The target was the transcriptional repressor NrdR from Actinomycetota: MRCPGCGSFDDKVVDSRQSEDGTSIRRRRSCLECQRRFTTFERLEEVPLMVVKRSGDREPFDRDKVVAGLMAATKSRPVSPEQLTDLVVSVEECARLEGSEISTEDVGRAVLEGLRDLDVVAAVRFASVYKEFDDLADFERELTELTQSSSSLTKATEPKRR

The starting binder was a nanobody, numbered sequentially along its chain: DVQLVESGGGLVQAGGSLRLSCAASGFAFSLYSMYWGRQAPGKGREWVSDINWNGNKKYYASSVKGRFTISRDNAKNTLYLQMNNLKPEDTALYYCVKKGFALFTSEPDVWGQGTQVTVSS

All structures and binding effects here were model predictions, and experiments might show something different.

The first step changed the binder's tryptophan 53 to phenylalanine and glutamate 107 to alanine, and the modelled interaction got far weaker. Trp53, in CDR2, had rested against the target's Leu87, Ser90, Val91, Cys94 and Glu113, while Glu107, in CDR3, had formed a salt bridge with the target's Arg109. The variant could not be placed reliably, and either change might have been responsible. The starting design remained the reference, the best so far.

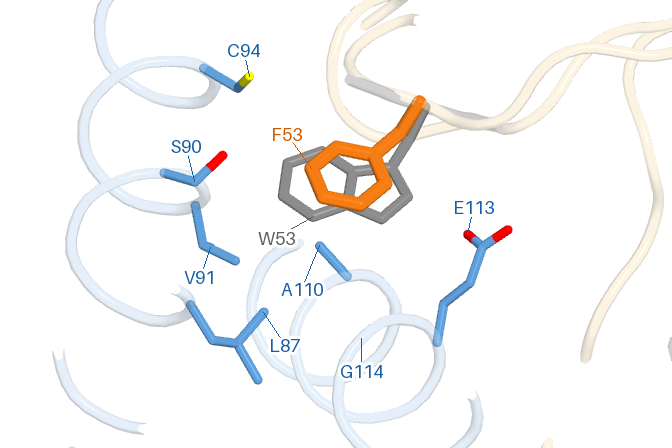
Tryptophan 53 (old, gray) to phenylalanine (new, orange) is overlaid on the earlier pose, near target Leu87, Val91 and Cys94 (blue). In every panel, a dashed line is a polar contact in that particular model; a bond that most other predictions lack is treated as absent in the text.

Changing serine 30 to aspartate and serine 33 to lysine, both in the binder's CDR1, brought a large predicted loss. Ser30 had hydrogen-bonded to the target's Glu98 and the backbone of Cys94, and Ser33 to the target's Glu113. No dependable pose emerged. An aspartate beside Glu98 may have been repelled, and lysine may have been too long to replace serine's bond, but the two effects were not separated.

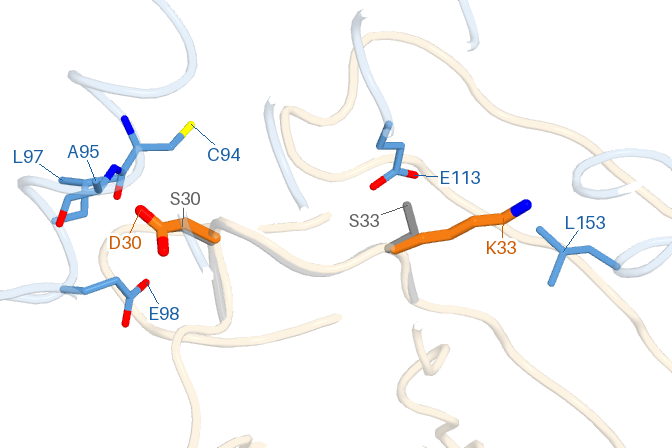
Serine 30 to aspartate and serine 33 to lysine are overlaid on the earlier pose, near target Cys94, Glu98 and Glu113.

Next came tryptophan 53 to phenylalanine alone. This design was predicted to bind more tightly and became the reference. Phe53 gave up the contact with the target's Glu113 but kept Leu87, Ser90, Val91 and Cys94, so the smaller ring seemed to suit this largely nonpolar helical patch. The result also traced the first step's loss to alanine at binder position 107, probably through the missing salt bridge.

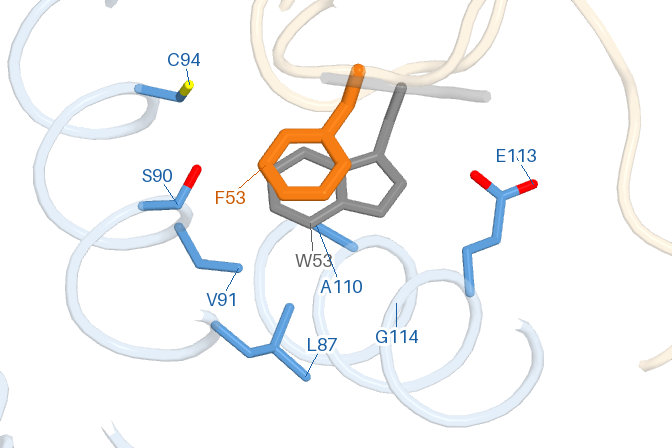
Tryptophan 53 to phenylalanine is shown with target Leu87, Ser90, Val91 and Cys94.

With lysine 99 to tyrosine and glutamate 107 to tyrosine in CDR3, computed binding went down sharply. Lys99 had sat near the target's Arg116, a like charge, so replacing it could have eased repulsion. However, the salt bridge to the target's Arg109 was removed too, and bulky rings had to be accommodated. Without a trustworthy pose, the cause stayed uncertain.

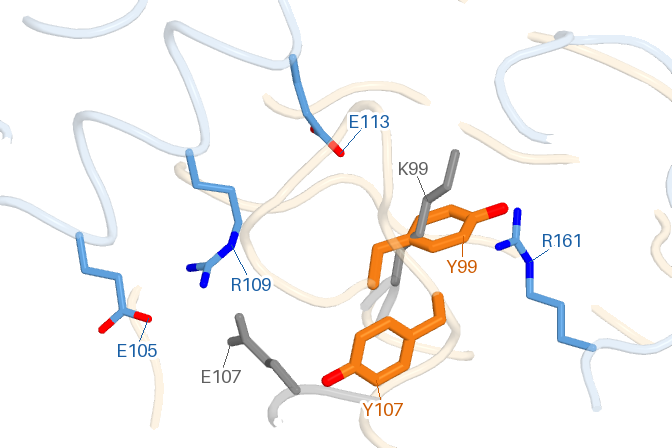
Lysine 99 to tyrosine and glutamate 107 to tyrosine are overlaid on the earlier pose, near target Arg109 and Glu113.

Changing phenylalanine 101 to serine, in CDR3, left predicted binding about the same. The ring had lain against the target's Arg109, Leu112, Glu113 and Arg116, whereas serine only grazed Arg109, and the binder shifted position. The lost contacts did not explain the even result, though the shift may have compensated. The reference kept Phe101.

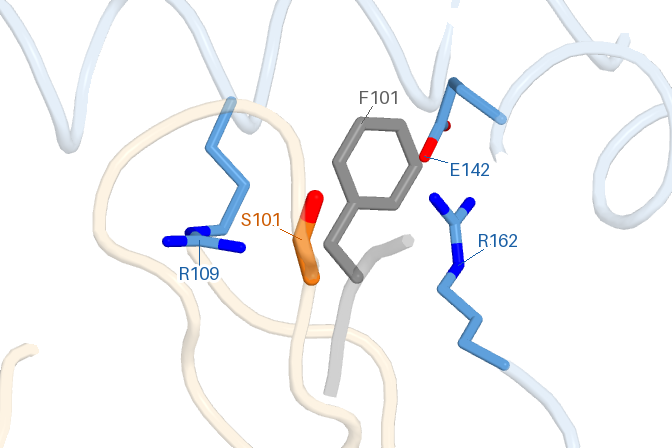
Phenylalanine 101 to serine is shown near target Arg109, with the old binder overlaid on the new pose.

The next step took the binder's phenylalanine 53 to tyrosine, and the design was predicted to bind more weakly. Tyr53 gained a hydrogen bond to the target's Ser90 and still met Val91 and Cys94, but lost Leu87. The added hydroxyl apparently cost more in nonpolar packing than its bond returned, and Phe53 stayed.

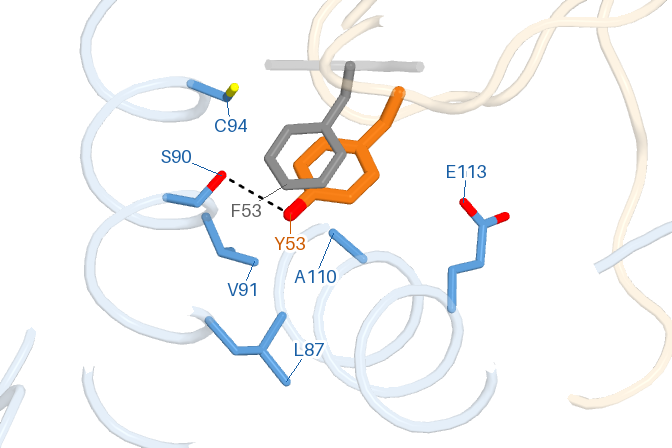
Phenylalanine 53 to tyrosine is shown with target Leu87, Ser90, Val91 and Cys94.

Leucine 31 to aspartate, in CDR1, made the nanobody far less likely to bind, by the model. Leu31 had nestled among the target's Cys94, Ala95, Ile102, Asp106 and Ala110. The variant had no convincing placement, plausibly because it would have buried a charge in a mostly nonpolar pocket, next to the already negative Asp106.

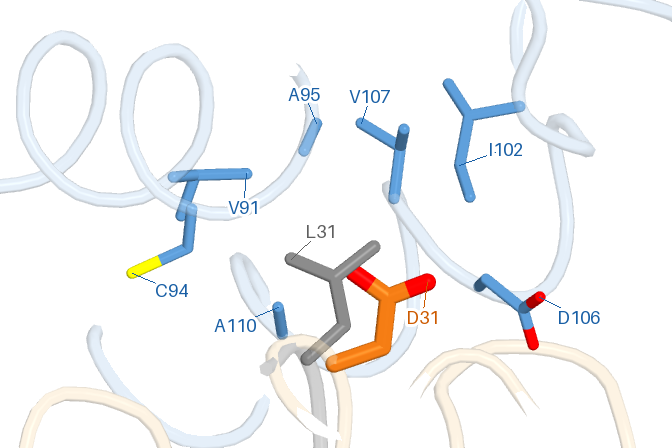
Leucine 31 to aspartate is overlaid on the earlier pose, among target Cys94, Ile102, Asp106 and Ala110.

Serine 30 to tyrosine in CDR1, together with asparagine 54 to threonine in CDR2, weakened the modelled interaction greatly. Ser30 had bonded to the target's Cys94 and Glu98, and Asn54 to the target's Ser90. The new contacts were too uncertain to read. Tyrosine may have crowded the serine's site, or threonine may have fallen short of Ser90.

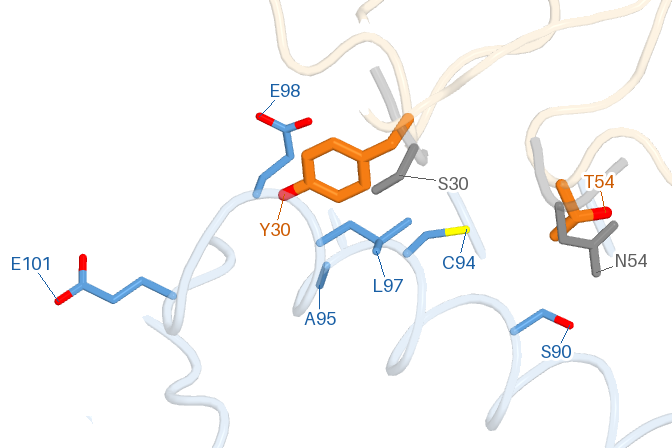
Serine 30 to tyrosine and asparagine 54 to threonine are shown with target Ser90, Cys94 and Glu98.

Another step changed the binder's tyrosine 32 to serine and phenylalanine 53 to tryptophan. Computed binding held roughly level, and the reference stood. Tyr32, in CDR1, had hydrogen-bonded to the target's Asp106 and Arg109, while serine made no lasting contact. Trp53 covered the same patch as phenylalanine plus the target's Ala110, and the binder's Ser30 reached the target's Leu97. These additions may have offset the lost bonds, which were dispensable in this combination.

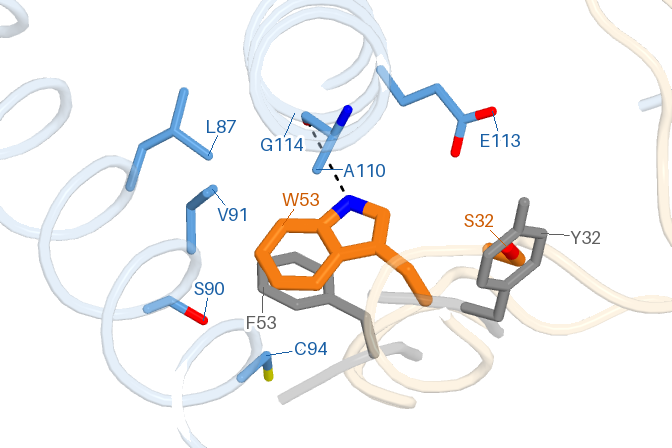
Phenylalanine 53 to tryptophan and tyrosine 32 to serine are shown with target Leu87, Cys94 and Ala110.

Changing the binder's leucine 31 to phenylalanine produced a large predicted loss. Leucine's fit among the target's Cys94, Ala95, Ile102, Asp106 and Ala110 gave way to an unresolved pose. Since both aspartate and a nonpolar ring had fared badly here, the pocket seemed to select for size and shape as well as hydrophobicity.

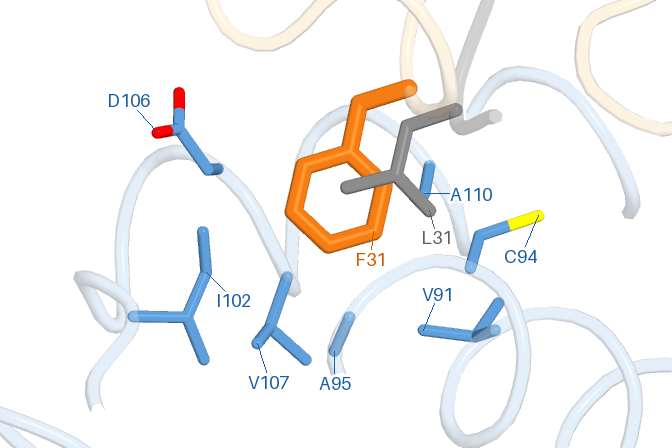
Leucine 31 to phenylalanine is shown with target Cys94, Ala95, Ile102 and Ala110.

Phenylalanine 101 to tyrosine, in CDR3, made no appreciable difference to the modelled interaction and was not kept. Tyrosine leaned on the target's Glu113 but no longer on Arg109, Leu112 or Arg116. As with serine, the predictions seemed to depend little on the packing at this position.

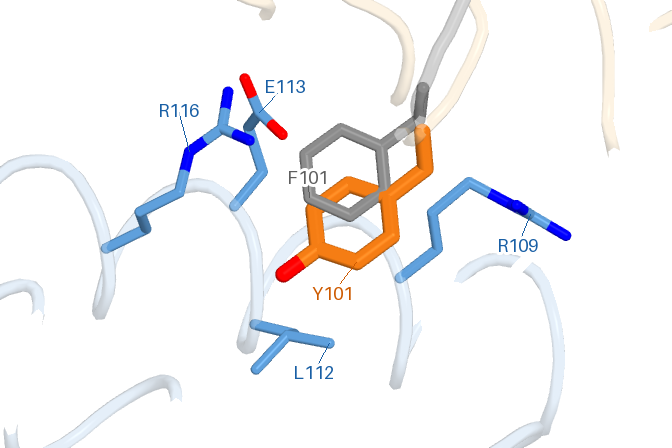
Phenylalanine 101 to tyrosine is shown with target Arg109, Leu112, Glu113 and Arg116.

After alanine 28 to aspartate in CDR1 and asparagine 52 to arginine in CDR2, the design was predicted to bind far more weakly. Ala28 had sat against the target's Glu98, and Asn52 had only brushed the target's Asp117. The model found no reliable arrangement. Arginine might in principle have paired with Asp117, but its bulk, or repulsion between the new aspartate and Glu98, could have outweighed that.

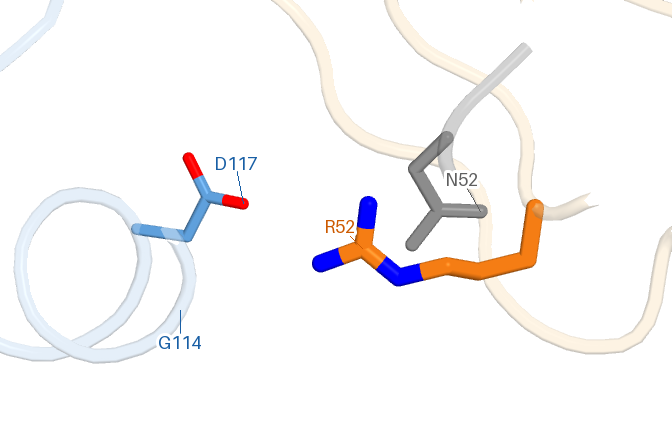
Asparagine 52 to arginine is shown with target Gly114 and Asp117.

The binder's serine 30 to tryptophan and phenylalanine 53 to methionine came next, and computed binding fell steeply. No pose was credible enough to inspect. Tryptophan removed the small hydroxyl side chain that had engaged the target's Cys94 and Glu98, and methionine replaced the flat ring on the target's Leu87 and Val91 with a flexible chain. Either could have done the damage.

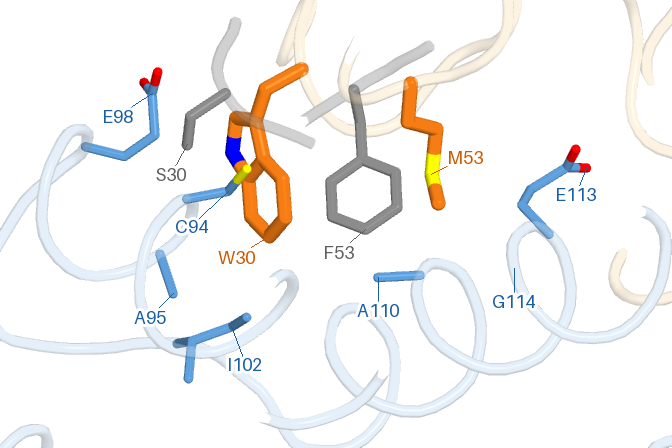
Serine 30 to tryptophan and phenylalanine 53 to methionine are shown with target Cys94, Glu98 and Ala110.

Asparagine 56 to glycine in CDR2, with serine 106 to asparagine in CDR3, gave a predicted gain, and both joined Phe53 in the reference. Neither position held a steady contact with the target before or after, so contacts did not explain the result. An effect on loop shape was possible, since glycine permits unusual backbone angles, but neither change was tested alone.

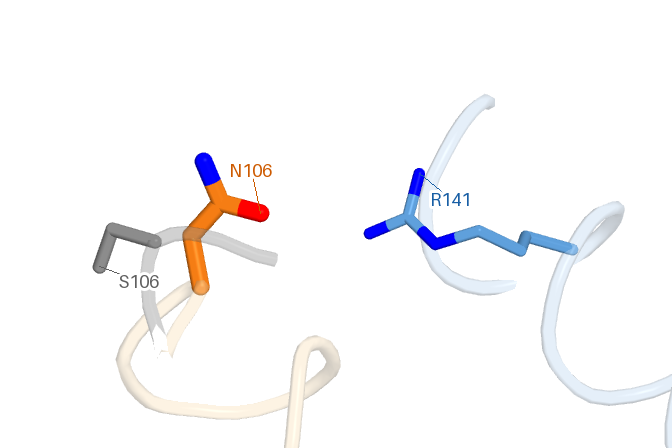
Serine 106 to asparagine is shown near target Arg141, with the old binder overlaid on the new pose.

Changing the binder's phenylalanine 53 to glutamine and glutamate 107 to glutamine made binding much less likely, by the model. The variant lacked a well-defined pose. A polar amide probably suited the target's Leu87 and Val91 poorly, and neutral Gln107 could not form a salt bridge with the target's Arg109, though the share of each change was unknown.

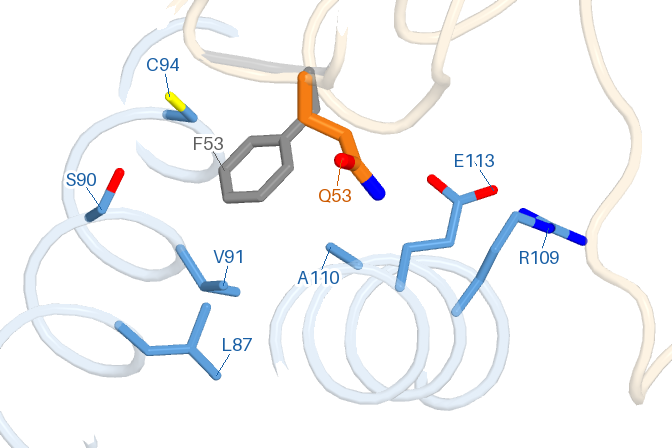
Phenylalanine 53 to glutamine is overlaid on the earlier pose, near target Leu87, Val91 and Cys94.

With the binder's asparagine 54 to serine and phenylalanine 101 to tyrosine, the modelled interaction got much weaker. Ser54 lost the hydrogen bond to the target's Ser90, merely skimming it and Cys94. Tyr101 lost the target's Leu112 but gained a hydrogen bond to Glu113, and the binder's Ser30 added packing against the target's Glu98. Because Tyr101 had been neutral in an earlier reference, suspicion fell on the shortened side chain at 54, without proof.

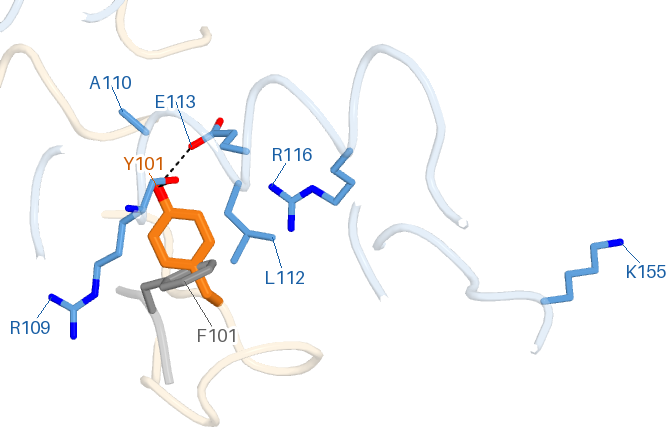
Phenylalanine 101 to tyrosine is shown with target Arg109, Leu112 and Glu113.

Alanine 102 to glutamate and phenylalanine 104 to leucine, both in CDR3, sent computed binding up, and both were kept. Position 102 had no stable target contact in either form. Phe104 had touched the target's Leu112, whereas Leu104, in a shifted pose, also reached Tyr130 and Lys131. The branched side chain may have settled better against these helical residues, although a contribution from Glu102 could not be excluded.

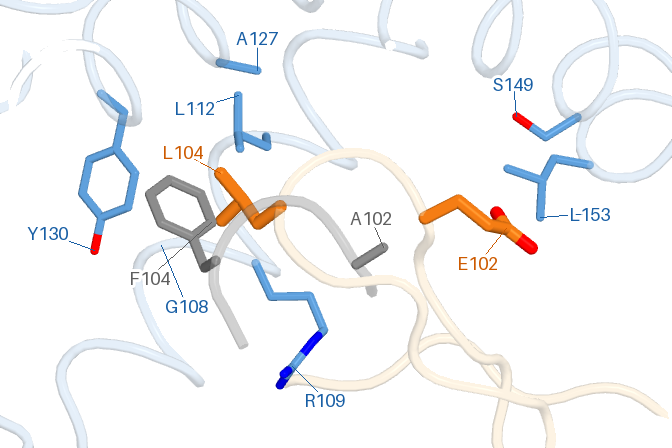
Phenylalanine 104 to leucine and alanine 102 to glutamate are shown with target Leu112, Ala127 and Tyr130.

That design was the best overall, with a confidently modelled interface, and was predicted to bind far more tightly than the start. It carried Phe53, Gly56, Glu102, Leu104 and Asn106: DVQLVESGGGLVQAGGSLRLSCAASGFAFSLYSMYWGRQAPGKGREWVSDINFNGGKKYYASSVKGRFTISRDNAKNTLYLQMNNLKPEDTALYYCVKKGFELLTNEPDVWGQGTQVTVSS

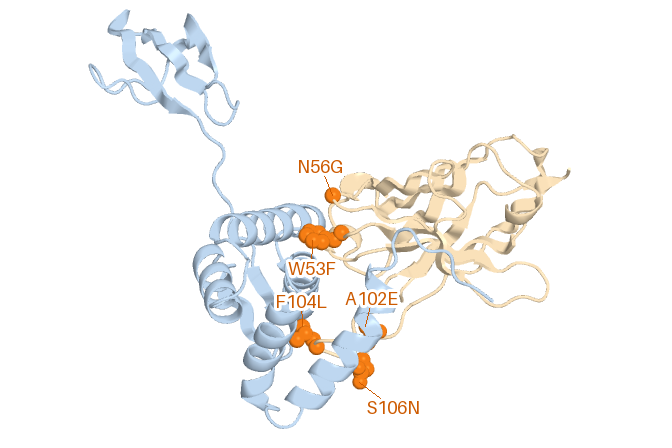
The final complex is shown with the target pale blue, the binder pale orange and the side chains that differ from the start as orange spheres.

For this target, the predictions favored closely fitted nonpolar side chains bordered by polar contacts. They preferred leucine at binder position 31, in the pocket around the target's Ile102 and Ala110, and phenylalanine at 53, on the helix bearing Leu87 and Val91. They favored keeping the binder's acidic Glu107 opposite the target's Arg109 and, on evidence from paired changes only, a small hydrogen-bonding Ser30 by the target's Glu98 and Asn54 by its Ser90. In the best model, the binder's Leu103 and Leu104 extended the packing toward the target's Val124, Ala127 and Tyr130, while position 101 had earlier tolerated both serine and tyrosine. The predictions argued against aspartate or phenylalanine at binder position 31, a ring hydroxyl at 53 and loss of the charge at 107, and more tentatively against bulk at 30 or acidic side chains facing the target's Glu98.